# Shaping a nanobody interface against a VapC toxin

The target was a type II toxin-antitoxin system VapC family toxin from Propionibacteriales.

Target sequence: MSNYLLDTNALYWLMTDDPSMGSVTRGRIAAASTVAYSAASIWELEIKRLLGRIPRDKPFEAIGAETGLTELPITAVHASTIGRIDLPHKDPFDRMLLAQATAERLTLLTADRLLLGLGRTDVLDARL

Starting nanobody, numbered sequentially along its chain: EVQLVESGGGLVQAGGSLRLSCVASGIPLNPFWVAWYRQPPGNERDWVATIMNNMEFYADSVKGRFTVSRDNAKNTLYLQMNSLEPEDTATYYCWDRKNNIWGQGTLVTVSS

Co-folded model of the target and the binder:
Amino acid sequence: MSNYLLDTNALYWLMTDDPSMGSVTRGRIAAASTVAYSAASIWELEIKRLLGRIPRDKPFEAIGAETGLTELPITAVHASTIGRIDLPHKDPFDRMLLAQATAERLTLLTADRLLLGLGRTDVLDARL
Amino acid sequence: EVQLVESGGGLVQAGGSLRLSCVASGIPLNPFWVAWYRQPPGNERDWVATIMNNMEFYADSVKGRFTVSRDNAKNTLYLQMNSLEPEDTATYYCWDRKNNIWGQGTLVTVSS
Repeated sequence: MSNYLLDTNALYWLMTDDPSMGSVTRGRIAAASTVAYSAASIWELEIKRLLGRIPRDKPFEAIGAETGLTELPITAVHASTIGRIDLPHKDPFDRMLLAQATAERLTLLTADRLLLGLGRTDVLDARL
Repeated sequence: EVQLVESGGGLVQAGGSLRLSCVASGIPLNPFWVAWYRQPPGNERDWVATIMNNMEFYADSVKGRFTVSRDNAKNTLYLQMNSLEPEDTATYYCWDRKNNIWGQGTLVTVSS
């Protein structure tokens, strides 16, 4: 059984049925036991919404109830382990998502080239 | 009480058809994400089909033979199974992901 964490873009692509998410990824999500999103992604999306960068009037707080996706809260363990992630330089949201995926033993679905470049088996390309 | 009840299973010859039903009571079926799984004898539970949002998804082993659908007025999820093969023999379960609720299952046996 496979368990996934969506990065922020993958979450938004799923919500909007955006074709940027590849058919392999859609199939993985449809078959998965757990598909989670992070409170960190909600924070990032709210920033984008308030800046006018995405066309949405409603806040994102009800996504779990509306979709059946699992909300992954940010814990002290997640926050305290971000320094152990060896990324060359990083958006704090991406660093948090990888820390959470690692701590919770979730496979991260992402299109971020730096994250994919880590060569980890628990980081998969959301465009496939 | 909140529960899912599968029905429609039985013994069928290879090449035959069955229609499974999953009736939800105490809650509406999740309009975003409902699924069918199956557990072959002595094996782990395998994914069969999902309705996610307005889209249908199928395991490769059942594509073109099985159709998932729902009737919101009857609070029921369906699985139409055509061209059944002995490898389709399993207990079939429906799953409401939002509430993490499984039905008790309905046994499908496909004889060669």

Every structure and outcome here reflects how a predictive model saw the interface, and none was measured in a laboratory.

## The three binding loops

The first trial combined F57M in CDR2 with K98L in CDR3, and predicted affinity decreased. The binder's Phe57 had rested against Arg26 and Ala30 on a target helix, while its Lys98 had touched target Gly68. The variant could not be placed reliably on the target. Losing either the flat ring or the charged amine could have been responsible.

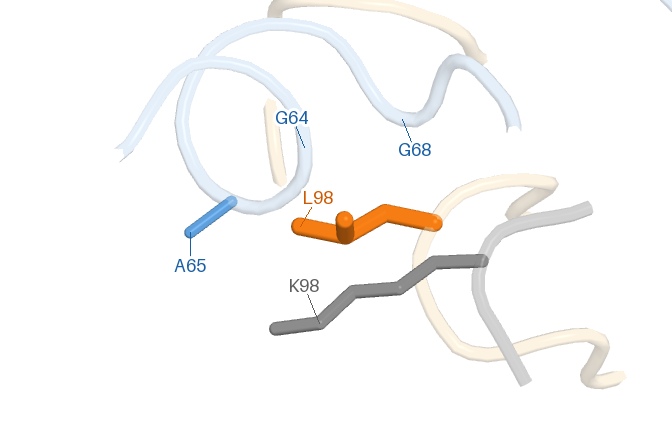
K98L near target Gly64, Ala65 and Gly68, with the old side chain in gray, the new one in orange and target residues in blue. The close-ups each come from a single predicted structure, whose polar contacts are dashed; the discussion ignores those that don't recur across predictions.

Trial 2 made four replacements, N30S, W33A, M52L and R97F, and was predicted to bind worse. In CDR1, Asn30 had only grazed target Gly68, but Trp33 had covered the target's hydrophobic Ile29, Val35 and Leu69. The binder's Met52 had contacted target Leu14 and Ile29, and its Arg97 had hydrogen-bonded to the backbone of target Ala32 and Ser33. No dependable complex emerged, and no single replacement could be blamed.

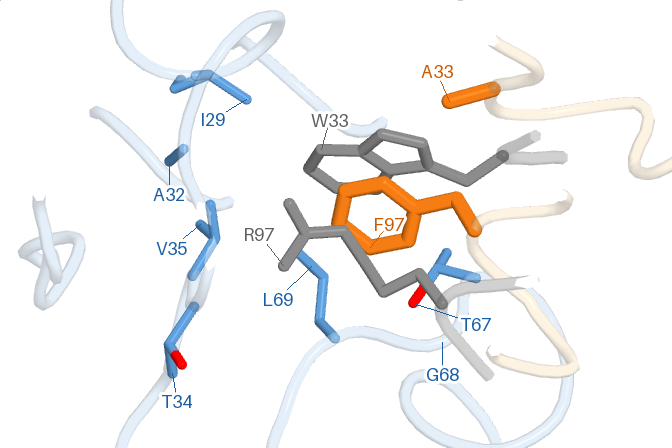
R97F and W33A near target Ile29, Ala32, Val35 and Leu69.

Trial 3 tested R97G alone, giving a predicted loss. Arginine can reach across an interface and donate hydrogen bonds to backbone carbonyls, whereas glycine has no side chain and loosens a loop. Since the binding mode became uncertain, the bonds to target Ala32 and Ser33 probably helped anchor CDR3.

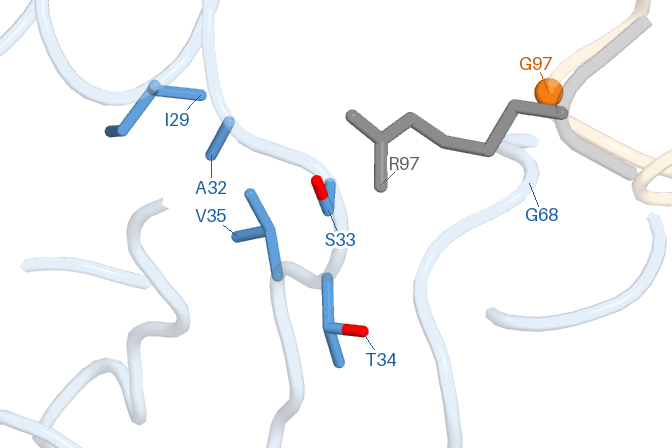
R97G, overlaid on the earlier design's pose, near target Ala32, Ser33 and Gly68.

With T50Y in trial 4, predicted affinity was lower. The small Thr50 of CDR2 had both touched target Ala30 and hydrogen-bonded to its backbone. Tyrosine also carries a hydroxyl, but at the far end of a bulky ring. The variant found no convincing fit, suggesting little spare room against this helix.

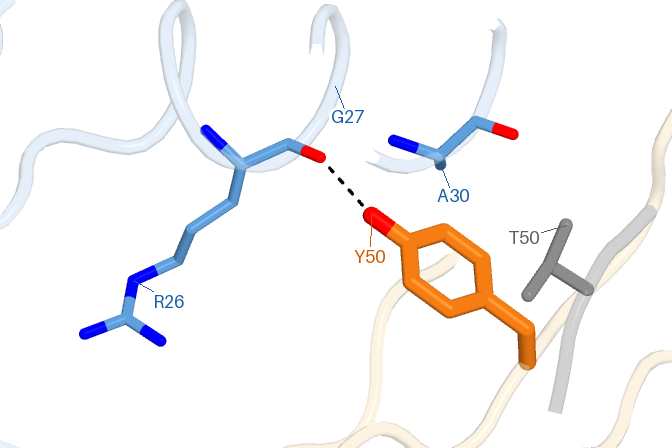
T50Y near target Arg26, Gly27 and Ala30.

Trial 5 brought together F32L, W33D, F57I and R97K, and predicted affinity decreased. It removed three aromatic rings, including that of the binder's Phe32, which had lain against target Glu66 and Thr67. It also put a negative charge where Trp33 had met a hydrophobic patch, and exchanged arginine for lysine, which offers fewer hydrogen bonds. Any of these might explain why the complex was poorly defined.

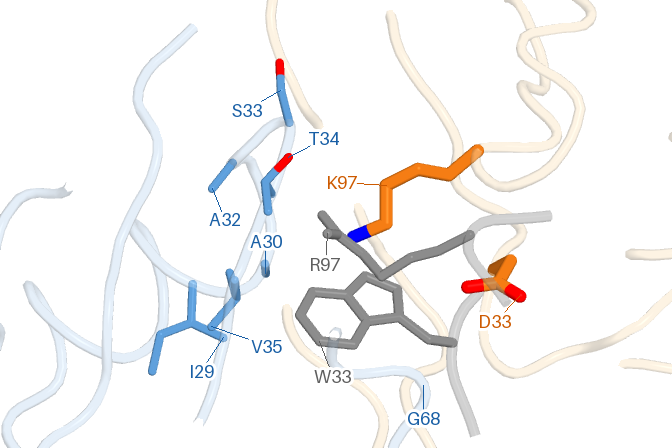
R97K and W33D near target Ile29, Ala32, Ser33 and Val35.

The replacements N30D, T50R, M55D and K98R made up trial 6, which was predicted to bind worse. The binder's Met55 had touched target Asp17, so an aspartate there risked repulsion, while arginine at position 50 may have crowded target Ala30. The two changes near target Gly68 were more conservative in shape. Without a trustworthy model of the complex, these explanations remained tentative, and the starting design was still the incumbent.

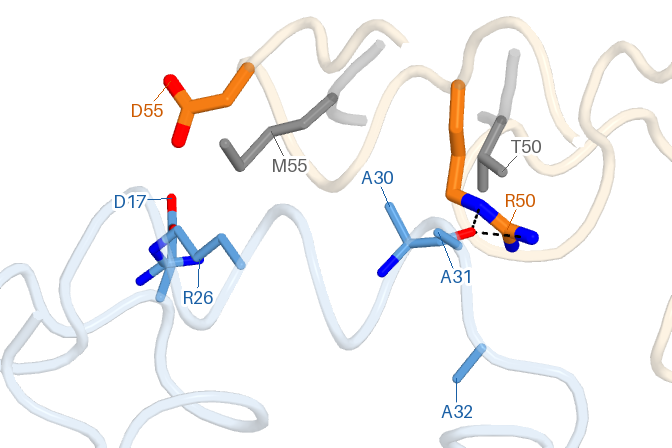
T50R and M55D near target Asp17, Arg26 and Ala30.

## CDR2 and its neighbors

Trial 7 made M52L on its own, and predicted affinity increased. Leucine kept methionine's contacts with target Leu14 and Ile29 and added target Ala30. Elsewhere, the binder's Phe32 reached target Leu14, its Asn53 met target Asp17, and its Phe57 touched target Gly27. The branched, less flexible side chain may have seated the whole loop more snugly. This design became the incumbent, and its result suggested that the predicted loss in trial 2 had come from the other replacements.

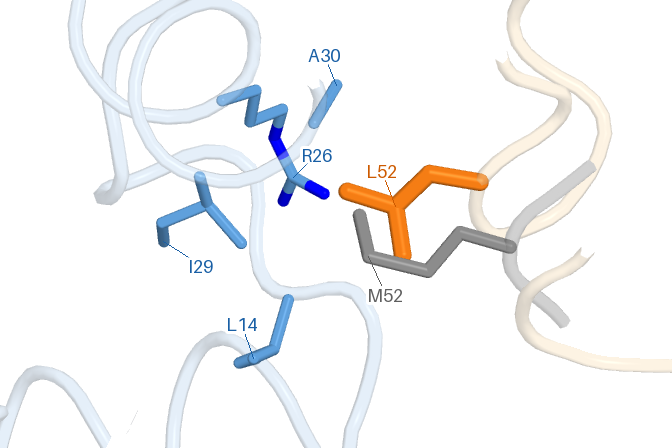
M52L near target Leu14, Arg26, Ile29 and Ala30.

Pairing L52F with F57V in trial 8 led to a predicted loss. Phenylalanine may have been too large for the space between target Leu14 and Ile29, or valine too short to span target Arg26, Gly27 and Ala30. Both were hydrophobic, yet the variant had no clear position on the target, so shape probably mattered too.

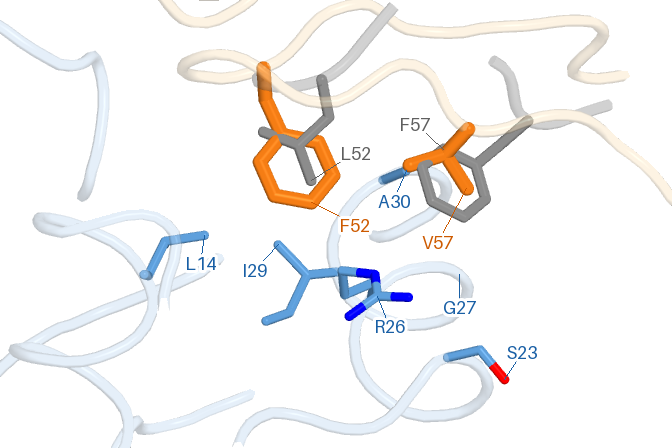
L52F and F57V near target Leu14, Arg26, Ile29 and Ala30.

Trial 9 combined W33A, F57V, R97F and K98A, and predicted affinity was far lower. The binder gave up the rings at positions 33 and 57, along with two long CDR3 side chains. In the incumbent, Arg97 had bonded to the target backbone and touched target Gly68, while Lys98 had lain against target Ala65. With so much altered, no credible arrangement remained and individual costs could not be separated.

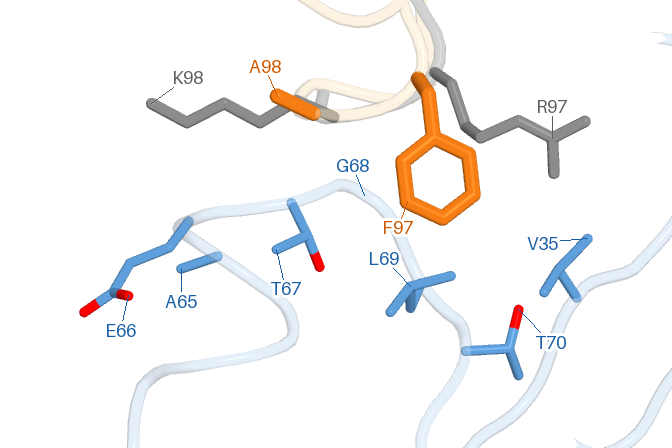
R97F and K98A, overlaid on the earlier design's pose, near target Val35, Ala65 and Gly68.

The single replacement N53R in trial 10 was predicted to bind better. The binder's Asn53 had touched and hydrogen-bonded to target Asp17. Arginine instead bonded to the backbone of target Met15, while the neighboring Leu52 lost contact with target Ala30. A long, positive side chain plausibly suited the backbone carbonyls at the end of this helix, with an acidic residue nearby. Arg53 was carried forward.

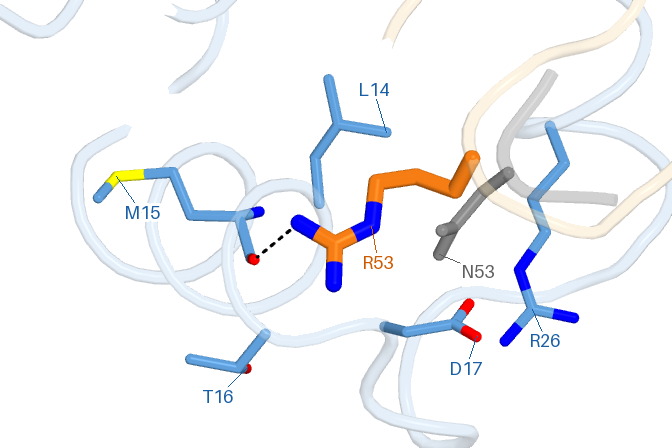
N53R near target Leu14, Met15, Thr16 and Asp17.

In trial 11, R53G, M55S, F57Y and N99R left predicted affinity essentially unchanged. Glycine gave up the bond to target Met15, and serine dropped methionine's marginal contact with target Arg26. Tyrosine covered the same three target residues as phenylalanine, and position 99 made no lasting contact before or after. The binder's Leu52 regained target Ala30, but its framework Trp47 lost a hydrogen bond to that residue's backbone. Opposing effects may have cancelled, and the incumbent stayed.

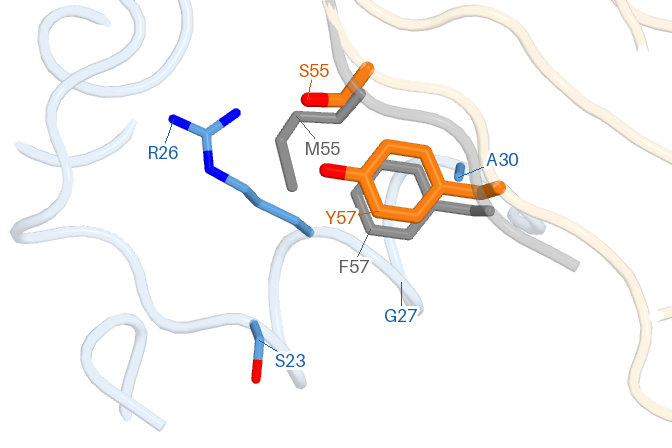
F57Y and M55S near target Ser23, Arg26, Gly27 and Ala30.

## The aromatic side chains and their surroundings

Trial 12 made F32T, and predicted affinity decreased sharply. The binder's Phe32 had bridged Leu14 and Thr67, which lie on separate target helices. Small, polar threonine probably could not span that gap, and the model no longer settled on a binding mode. Because the replacement came alone, it gave direct evidence for the ring's importance.

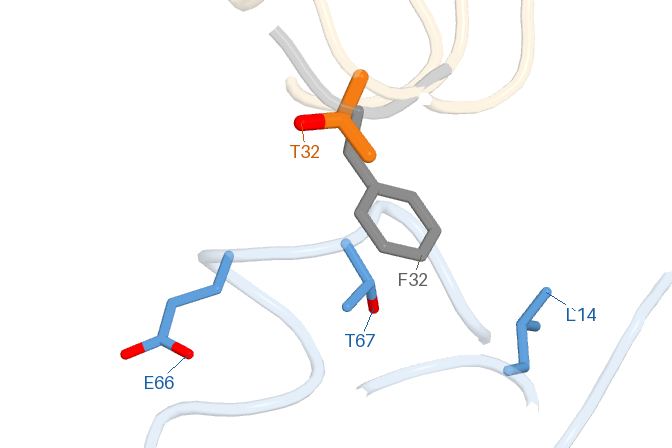
F32T, overlaid on the earlier design's pose, near target Leu14, Glu66 and Thr67.

Trial 13 applied M55S and F57Y, producing a predicted gain. Ser55 made no persistent target contact, and Tyr57 kept the ring against target Arg26, Gly27 and Ala30. Those contacts did not explain the gain, and neither replacement could be credited alone. The pair entered the incumbent. Comparison with trial 11 suggested that R53G, N99R or both had offset its benefit there.

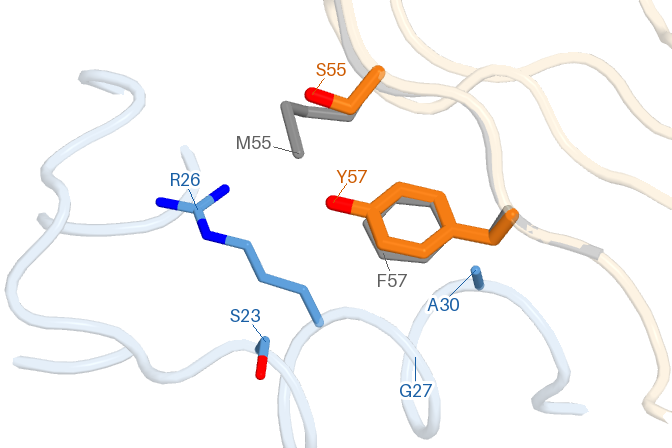
F57Y and M55S beside the target's Ser23, Arg26, Gly27 and Ala30.

With W33A alone in trial 14, predicted affinity was lower. Alanine lost the tryptophan's contacts with target Ile29, Val35 and Leu69. The complex held together, with the binder's Phe32 picking up target Leu69 and its Lys98 touching target Gly68, but this apparently did not make up for the missing hydrophobic surface.

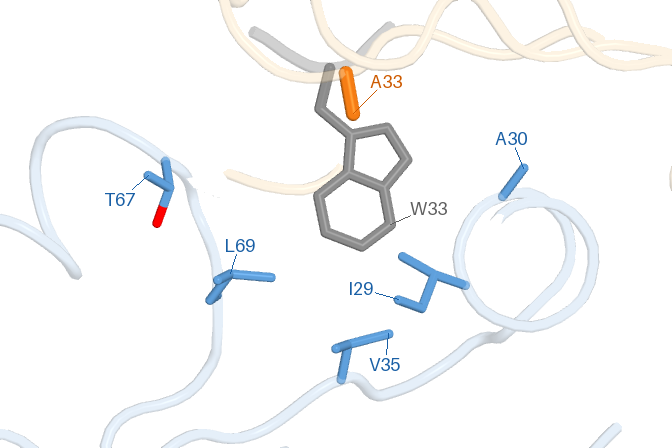
W33A near target Ile29, Val35 and Leu69.

Trial 15 combined P31E, W33A, V34T and E56A, and predicted affinity increased. The binder's Ala33 again left the hydrophobic patch untouched, and its positions 31, 34 and 56 had no steady target contact before or after. The only addition was between binder Lys98 and target Thr67, hardly enough to explain the result. One or more of the accompanying replacements may have changed loop shape or charge in a way that compensated for the lost tryptophan. All four were carried forward.

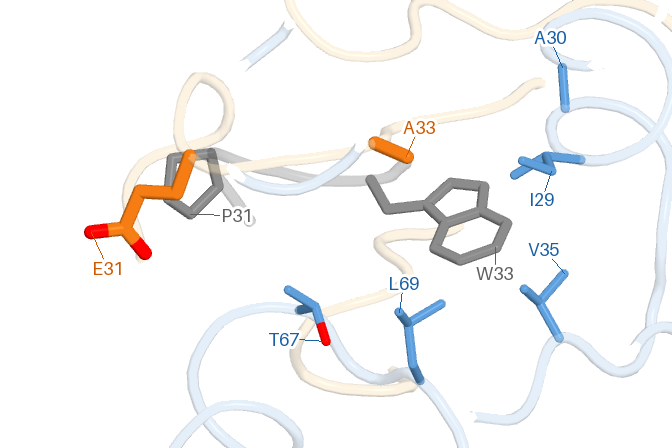
W33A and P31E, with target Ile29, Val35, Thr67 and Leu69.

Trial 16 paired R53I with Y57S and was predicted to bind far worse. In the incumbent, Arg53 had bonded to the backbone of target Leu14 and Met15 and rested against target Asp17. Isoleucine's side chain could make no such bonds, and serine was too small to cover the helix as Tyr57 had. The variant lacked a reliable placement, although the two effects could not be separated.

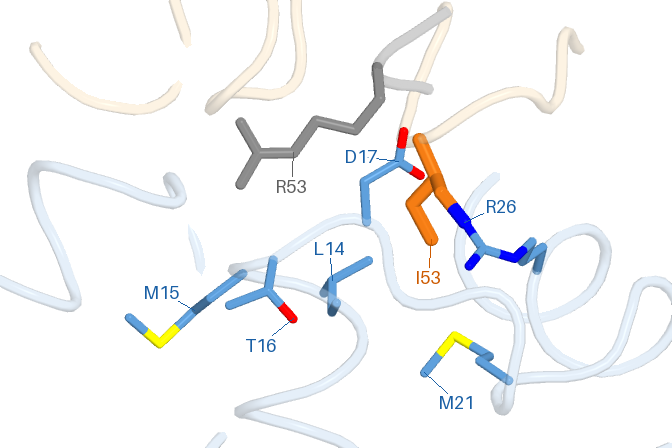
R53I near target Leu14, Met15, Asp17 and Arg26.

## The interface as a whole

The best design came from trial 15 and carried P31E, W33A, V34T, M52L, N53R, M55S, E56A and F57Y. It was predicted to bind far better than the starting nanobody, with moderate confidence in the modelled interface.

Final sequence: EVQLVESGGGLVQAGGSLRLSCVASGIPLNEFATAWYRQPPGNERDWVATILRNSAYYADSVKGRFTVSRDNAKNTLYLQMNSLEPEDTATYYCWDRKNNIWGQGTLVTVSS

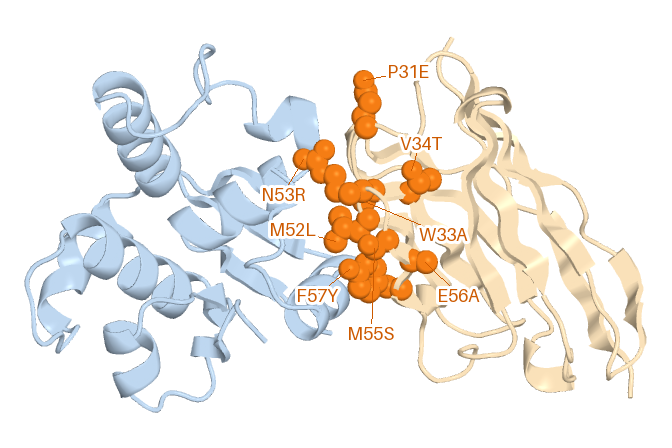
The final complex, with the target in pale blue, the binder in pale orange and side chains that differ from the start as orange spheres.

The predictions favored close coverage of the target helix from Arg26 to Ala31. On the binder, this meant a small Thr50 and framework Trp47 bonding to the backbone of target Ala30, a leucine at position 52 reaching target Leu14 and Ile29, and an aromatic ring at 57. They also favored binder Phe32 across target Leu14 and Thr67, and arginines at 53 and 97 to reach the target backbone at Leu14, Met15 and Ala32. Binder Lys98 lay along target Ala65 to Thr67, though it was never tested alone.

The predictions argued against bulk at binder position 50 and against trimming Phe32 or Arg97 to a small residue. Non-aromatic residues at 57 also fared poorly, but always alongside other changes. Trp33 depended on context, since removing it alone lowered predicted affinity while the best design did without it.